The target is an endonuclease from Pseudostreptobacillus hongkongensis.

Target sequence: MNEKCSRCSKIRNEVYDKNSRDKEAQVFYNSRDWKLTRKKVMSKYNYLDLYALKVLGKLVQADVVHHIVEFREDKSKALDVSNLIPLSHQSHNLIHALYDKSKQSKNETIQLLKKLLQM

Starting nanobody, numbered sequentially along its chain: QVQLQESGGGLVQAGGSLRLSCAASGQTRSVDMMGWFRQAPGKEREFVALIVLNNGKTYYADSVQGRFTISRDNAETTVYLQMNSLKPEDTAVYYCAAGHRRPRDEGEPIVYWGQGTQVTVSS

Folding the sequences together gives this model.
């Protein structure tokens, strides 16, 4: 049986697919449209980390603009301001941990982040 | 260097109202946001309300949403916190805070704090 060969081929295909998606994301995040949108979102919220402010009770400056529905999950929302929230690196790491915890935790976190934008 | 002076704290019965004021002086041109935090005995300081001075955008803690209103005067050196429908759990020292944005490669803003004013809500 060539299960090892089949598994090797599957692993190589998965690496190529991941590299292709990573390159697509890299092209997007280097794009002019993204850079302008990021600046617009940062200015709209005066560089405030909204999660730190509303959830953690701390005044923290944002470092990144996070996609609430992630780029790889829905590219049609990639420039949608209603899908974009400023966060510090520390808050961004906490949010990713919540996304990774469970499907339910991710859905709850998405709804929380959308609510923070409506403030 | 920014100095903050709070006023308006006191004792009030549950259901009552108070209005806090915070006057900023000194190098206030760099201040782009002002707000209120509070600390009850034995607890960590928590966010109450914030206003961004150049566009008037406001933010509130969920626990005070709909009861408290932050505002500013036209001179942009004084902010107010109108506190309505006060509850015993609102009892705390209220601190005025003023912050300004750092360059984009920095993590936290520079924040100035007042000395605090006591708010006590009796049942």
């Amino acid at each position: 049986m060539n299960e090892k060969c089949s598994r090797c081929s599957k692993i190589r295909n998965e690496v190529y697919d991941k590299n292709s998606r990573d390159k697509e994301a890299q092209v997007f995040y280097n794009s002019r449209d993204w850079k302008l949108t990021r600046k617009k979102v940062m200015s709209k919220y005066n560089y405030l980390d909204l999660y730190a402010l509303k959830v953690l009770g701390k005044l923290v400056q944002a470092d990144v603009v996070h996609h609430i529905v992630e780029f790889r999950e829905d590219k049609s929302k990639a420039l949608d301001v209603s899908n974009l929230i400023p966060l510090s690196h520390q808050s961004h790491n906490l949010i990713h941990a919540l996304y990774d915890k469970s499907k339910q935790s991710k859905n709850e976190t998405i709804q929380l982040l959308k609510k923070l934008l409506q403030m | 260097q920014v100095q903050l002076q709070e006023s308006g704290g006191g004792l009030v019965q549950a259901g009552g109202s108070l209005r806090l004021s915070c006057a900023a002086s000194g190098q206030t041109r760099s201040v782009d946001m002002m707000g209120w935090f509070r600390q009850a005995p034995g607890k960590e300081r928590e966010f109450v309300a914030l206003i961004v001075l150049n566009n008037g955008k406001t933010y509130y803690a969920d626990s005070v949403q709909g009861r408290f209103t932050i505002s500013r005067d036209n001179a942009e050196t004084t902010v107010y916190l109108q506190m309505n429908s006060l509850k015993p759990e609102d009892t705390a020292v209220y601190y005025c805070a003023a912050g300004h944005r750092r360059p984009r490669d920095e993590g936290e803003p520079i924040v100035y704090w007042g000395q605090g004013t006591q708010v006590t809500v009796s049942s």

All structures and effects on binding described here are a model's predictions, presumably reasonable guesses, and none has been measured.

What happens with aspartate in place of the nanobody's Tyr59, a CDR2 residue resting against the target's Leu48, Leu50 and Leu53? The change is predicted to diminish binding sharply, so the starting design remains the running best. No reliable binding arrangement emerges, probably because a short, charged side chain cannot cover three leucines as an aromatic ring does.

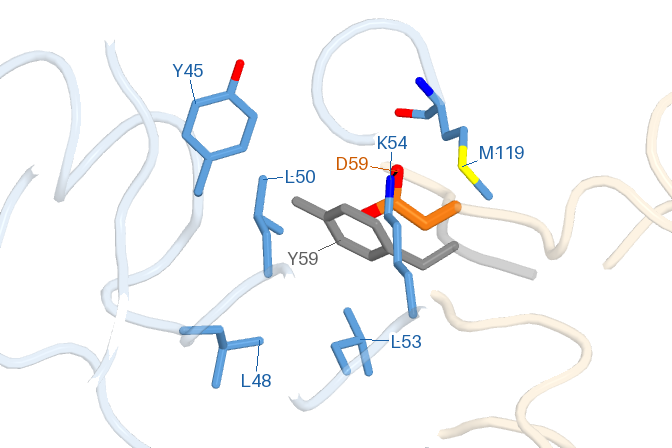
Aspartate in place of Tyr59 near target Leu48, Leu50 and Leu53, with the old side chain gray, the new one orange and target residues blue. Throughout, dashed lines are the polar contacts of just the one model drawn; only those that persist from model to model count as bonds in the text.

How does lysine fare in place of Arg102, whose backbone in CDR3 hydrogen-bonds to the target's Gln61? The modelled interface holds steady, and arginine stays. Lysine keeps the bond, as expected of a backbone contact, and the nanobody's Tyr59 gains one to target Asn46.

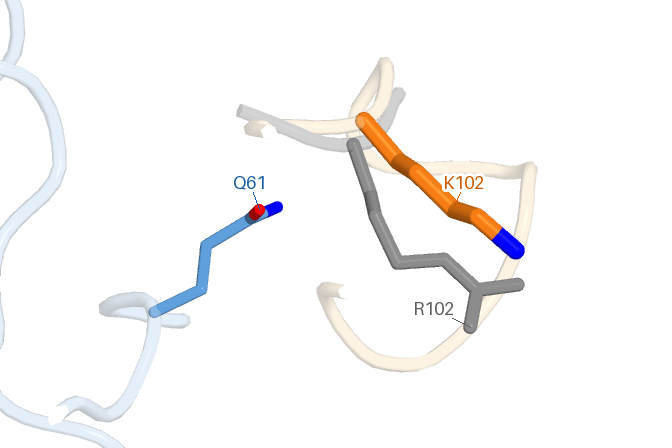
Lysine in place of Arg102, with target Gln61.

What about arginine in place of the nanobody's Leu50 and valine in place of Tyr59? In CDR2, the leucine contacts target Leu48, Leu53 and Leu59, and the tyrosine target Leu48, Leu50 and Leu53. The modelled interface deteriorates badly, and both changes are dropped. The complex cannot be placed with confidence. Burying a charge among leucines or losing the ring could each be responsible.

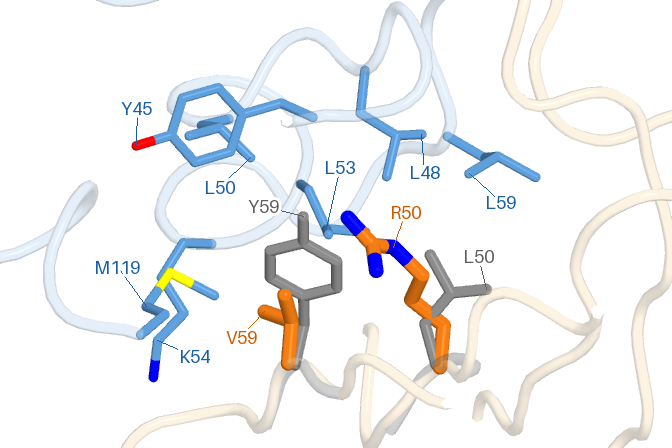
Arginine in place of Leu50 and valine in place of Tyr59, overlaid on the earlier pose near target Leu48, Leu50, Leu53 and Leu59.

What comes of tryptophan in place of Glu108, a CDR3 residue that only grazes target Val60 and Gln61? Predicted binding is much the same, so glutamate remains. The ring settles against Val60, and the nanobody's Asn55 and Tyr59 gain hydrogen bonds to target Asn46, yet these added contacts bring no clear benefit.

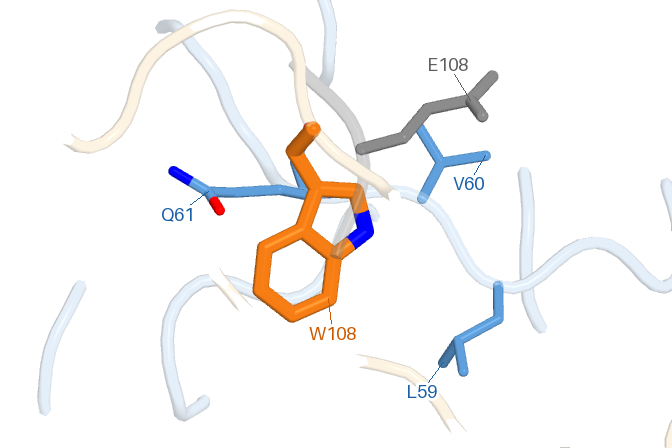
Tryptophan in place of Glu108, with target Leu59, Val60 and Gln61.

What if serine stands in place of Met33, which reaches from CDR1 to target Leu48 and Leu59? This step is predicted to diminish binding greatly and is discarded. No dependable pose is found. Small, polar serine presumably leaves a gap where methionine supplied hydrophobic contact.

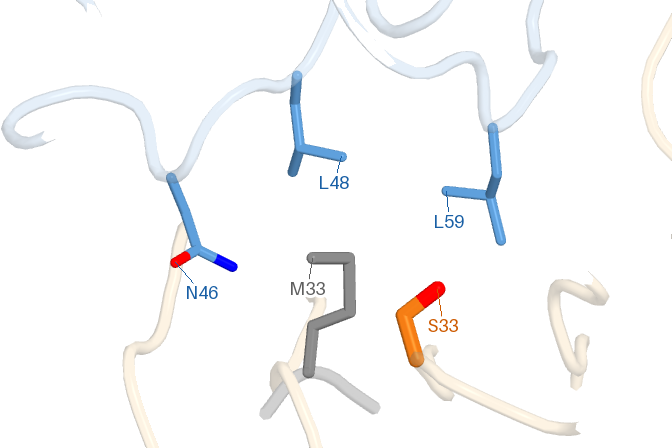
Serine in place of Met33, with target Asn46, Leu48 and Leu59.

How does CDR3 respond to leucine in place of Arg101 and arginine in place of Pro103? Arg101 lies against target Tyr47, while the backbone of Pro103 hydrogen-bonds to target Gln61. The modelled interface improves, and the pair enters the running best. Leu101 meets target Leu48 and Leu59, Arg103 only brushes Gln61, and the nanobody's Pro109 loses contact with target Val60. Extra hydrophobic packing is a plausible explanation, but neither change is tested alone.

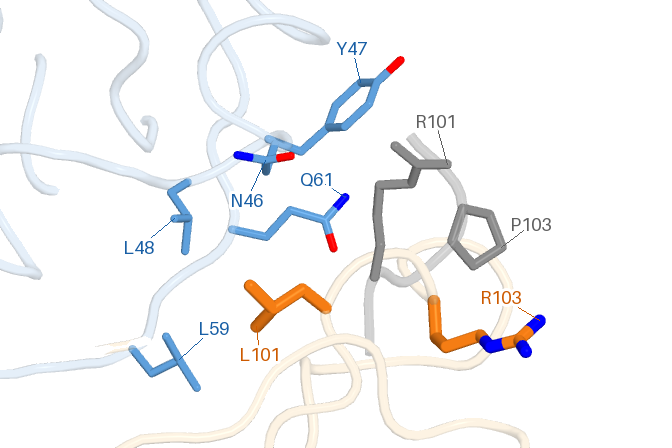
Leucine in place of Arg101 and arginine in place of Pro103, with target Tyr47, Leu48, Leu59 and Gln61.

What follows from alanine in place of Arg104, a CDR3 residue in faint contact with target Gln61? Predicted binding hardly moves, and arginine is retained. Alanine makes equally faint contact, suggesting that the long side chain contributes little.

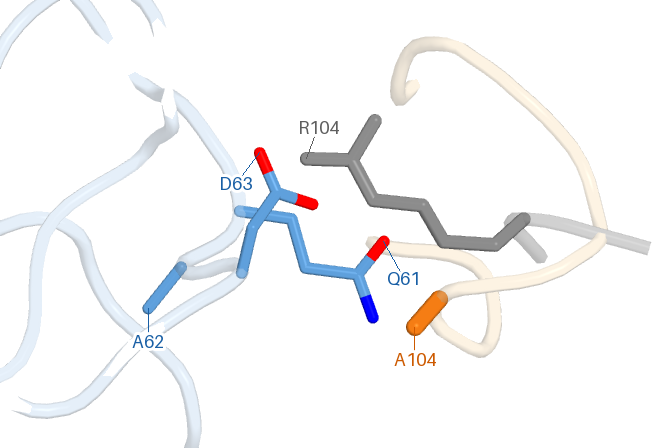
Alanine in place of Arg104, with target Gln61, Ala62 and Asp63.

What is the effect of glutamine in place of Lys57, which in the running best only skims target Lys44, Asn46 and Met119 from CDR2? The change is predicted to boost binding and is carried forward. Gln57 hydrogen-bonds to Asn46. Its neutral amide likely suits that partner, and removing a positive charge near Lys44 may also help.

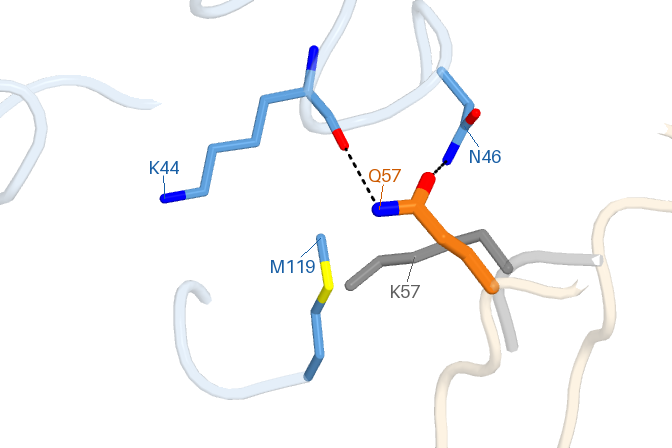
Glutamine in place of Lys57, with target Lys44, Asn46 and Met119.

How does the design take lysine in place of Thr58, a CDR2 residue with only glancing contact to target Met119? The modelled interface is about as good as before, so threonine stays. Lysine also just grazes Met119, although the neighboring Gln57 now rests against it.

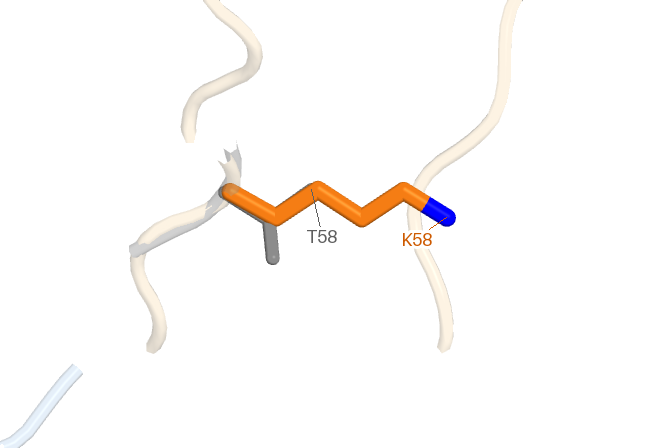
Lysine in place of Thr58, with no target residue close enough to be drawn.

And isoleucine in place of that same Thr58, at the fringe of target Met119? Predicted binding is essentially unchanged, and the running best stands. Isoleucine finds no lasting partner, while the nanobody's framework Phe37 picks up target Lys58. Position 58 of the nanobody seems too peripheral for either replacement to matter.

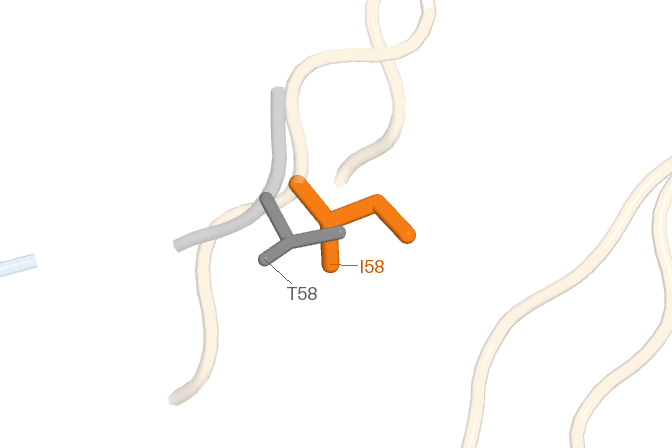
Isoleucine in place of Thr58, with no target residue near enough to appear.

What results from tyrosine in place of Met33 and leucine in place of Gln57? The methionine contacts target Leu48 and Leu59, and the glutamine hydrogen-bonds to target Asn46. Together they are predicted to diminish binding severely, and neither is kept. Tyr33 holds only Leu48, Leu57 merely brushes Lys44 and Asn46, and the nanobody's Tyr59 loses a hydrogen bond to the backbone of target Tyr45. Lost polar contacts, an ill-fitting ring or both may be to blame.

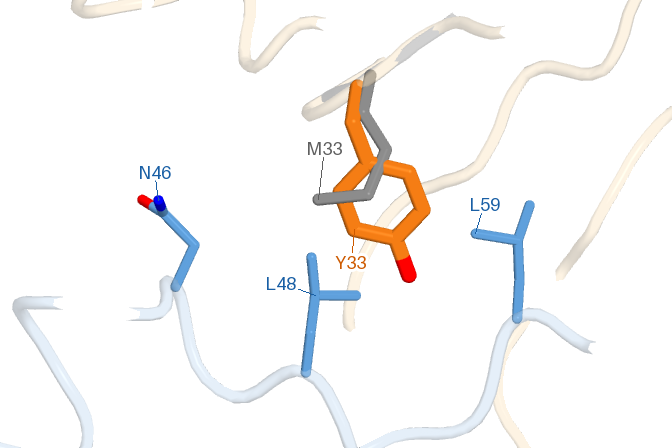
Tyrosine in place of Met33, with target Asn46, Leu48 and Leu59.

What about methionine in place of the nanobody's Leu50 and arginine in place of Val52? These CDR2 residues lie against target Leu48, Leu53 and Leu59, and against target Asn46, respectively. The modelled interface deteriorates drastically, so both originals remain. No convincing pose is left. Arginine may be too bulky for the space beside Asn46, though methionine could share the blame.

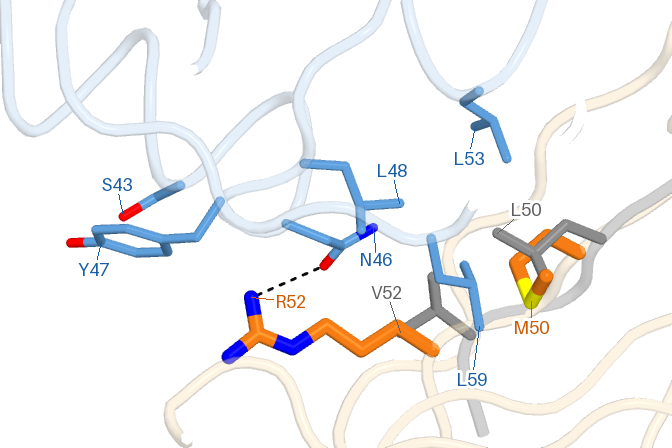
Methionine in place of Leu50 and arginine in place of Val52, with target Asn46, Leu48, Leu53 and Leu59.

How do phenylalanine in place of the nanobody's Leu50 and arginine in place of Tyr59 fare? The leucine still contacts target Leu48, Leu53 and Leu59. The tyrosine now hydrogen-bonds to target Asn46 and the Tyr45 backbone, and touches Leu48, Leu53 and Met119. The pair is predicted to diminish binding heavily and is set aside. With no trustworthy pose, the cause is uncertain: phenylalanine may crowd the leucines, and arginine may poorly replace a ring that both packs and hydrogen-bonds.

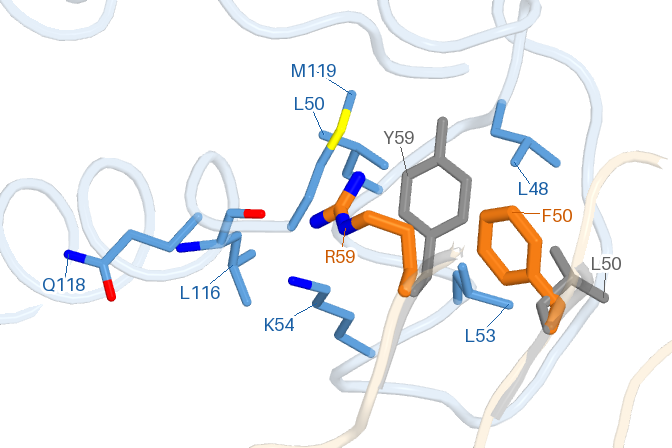
Phenylalanine in place of Leu50 and arginine in place of Tyr59, overlaid on the earlier pose near target Leu48, Leu50, Leu53 and Met119.

What does histidine do in place of Arg102, the CDR3 residue bonded through its backbone to target Gln61? The modelled interface neither improves nor deteriorates appreciably, and arginine stays. The bond survives, as with lysine, so the side chain appears to matter little.

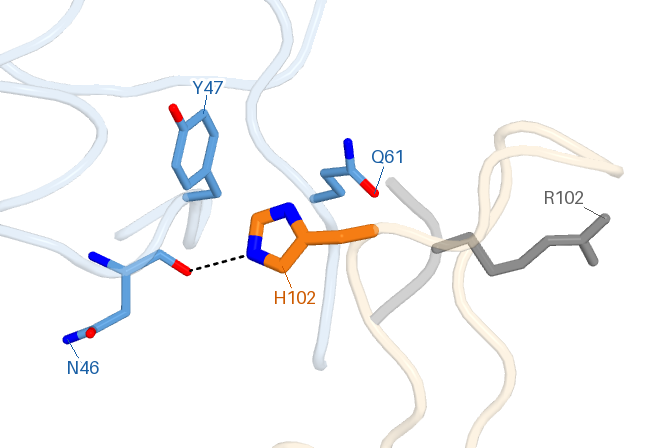
Histidine in place of Arg102, with target Asn46, Tyr47 and Gln61.

What happens with isoleucine in place of Pro109, which now touches only target Gln61 from CDR3? This step is predicted to boost binding and becomes the running best. Ile109 spans target Leu59, Val60 and Gln61. The nanobody's Phe37 gains contact with Leu59 as Met33 loses it, and the backbone bond to Gln61 passes from Arg102 to Glu108. The branched side chain probably covers this stretch better, and removing proline may let the loop resettle.

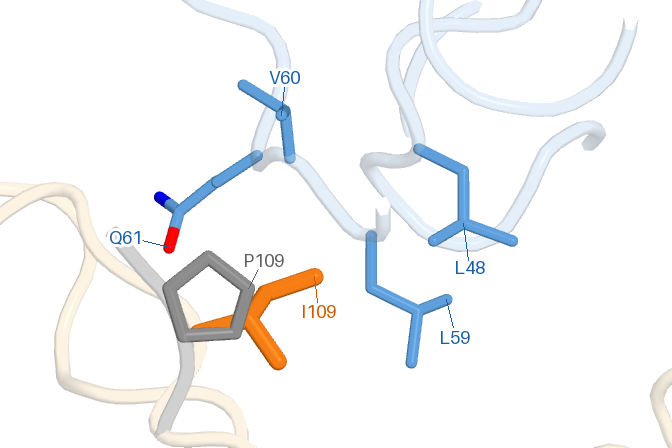
Isoleucine in place of Pro109, with target Leu59, Val60 and Gln61.

What comes of glutamine in place of Glu108, whose backbone now hydrogen-bonds to target Gln61? Predicted binding stays about level, and glutamate is kept. Gln108 scarcely reaches Gln61, but the backbone of the nanobody's Arg104 takes over the bond, which may compensate.

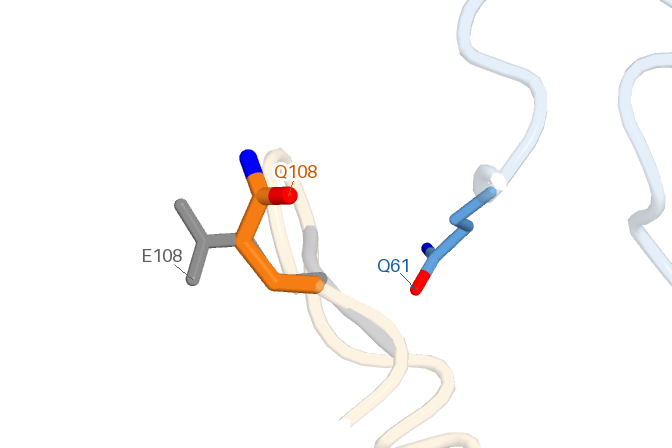
Glutamine in place of Glu108, with target Gln61.

The best design overall carries Gln57, Leu101, Arg103 and Ile109. Its interface is confidently modelled, and its predicted binding is far better than at the start.

Final sequence: QVQLQESGGGLVQAGGSLRLSCAASGQTRSVDMMGWFRQAPGKEREFVALIVLNNGQTYYADSVQGRFTISRDNAETTVYLQMNSLKPEDTAVYYCAAGHLRRRDEGEIIVYWGQGTQVTVSS

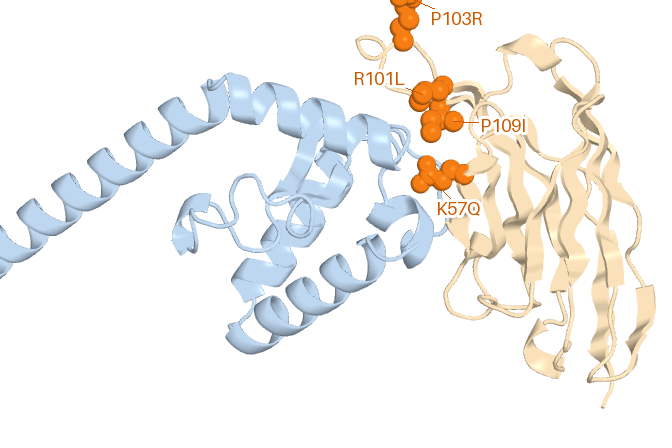
The final complex, with the target pale blue, the nanobody pale orange and side chains that differ from the start as orange spheres.

The predictions favor hydrophobic cover for the target's Leu48, Leu50, Leu53 and Leu59. On the nanobody, that means keeping methionine at 33, leucine at 50 and tyrosine at 59, supported by Phe37, Phe47 and Val111. Isoleucine at 109 extends the cover to target Val60. Leucine at 101, which ends up against target Tyr47 and Gln61, is favored together with Arg103.

Around target Asn46, the predictions favor compact Val52 and neutral hydrogen-bonding side chains: Asn55, Gln57 and Tyr59. Gln57 and Tyr59 also bond to the target backbone at Lys44 and Tyr45, respectively, and framework Asp62 forms a salt bridge with target Lys115. Target Gln61 takes a backbone bond from varying CDR3 positions, and the replacements tried at nanobody positions 58, 102, 104 and 108 make little difference.

The changes the predictions most clearly disfavor are a small polar residue at 33 and a short charged one at 59. Replacing the nanobody's Leu50, placing arginine at 52 or leucine at 57 also looks risky, although these appear only in pairs.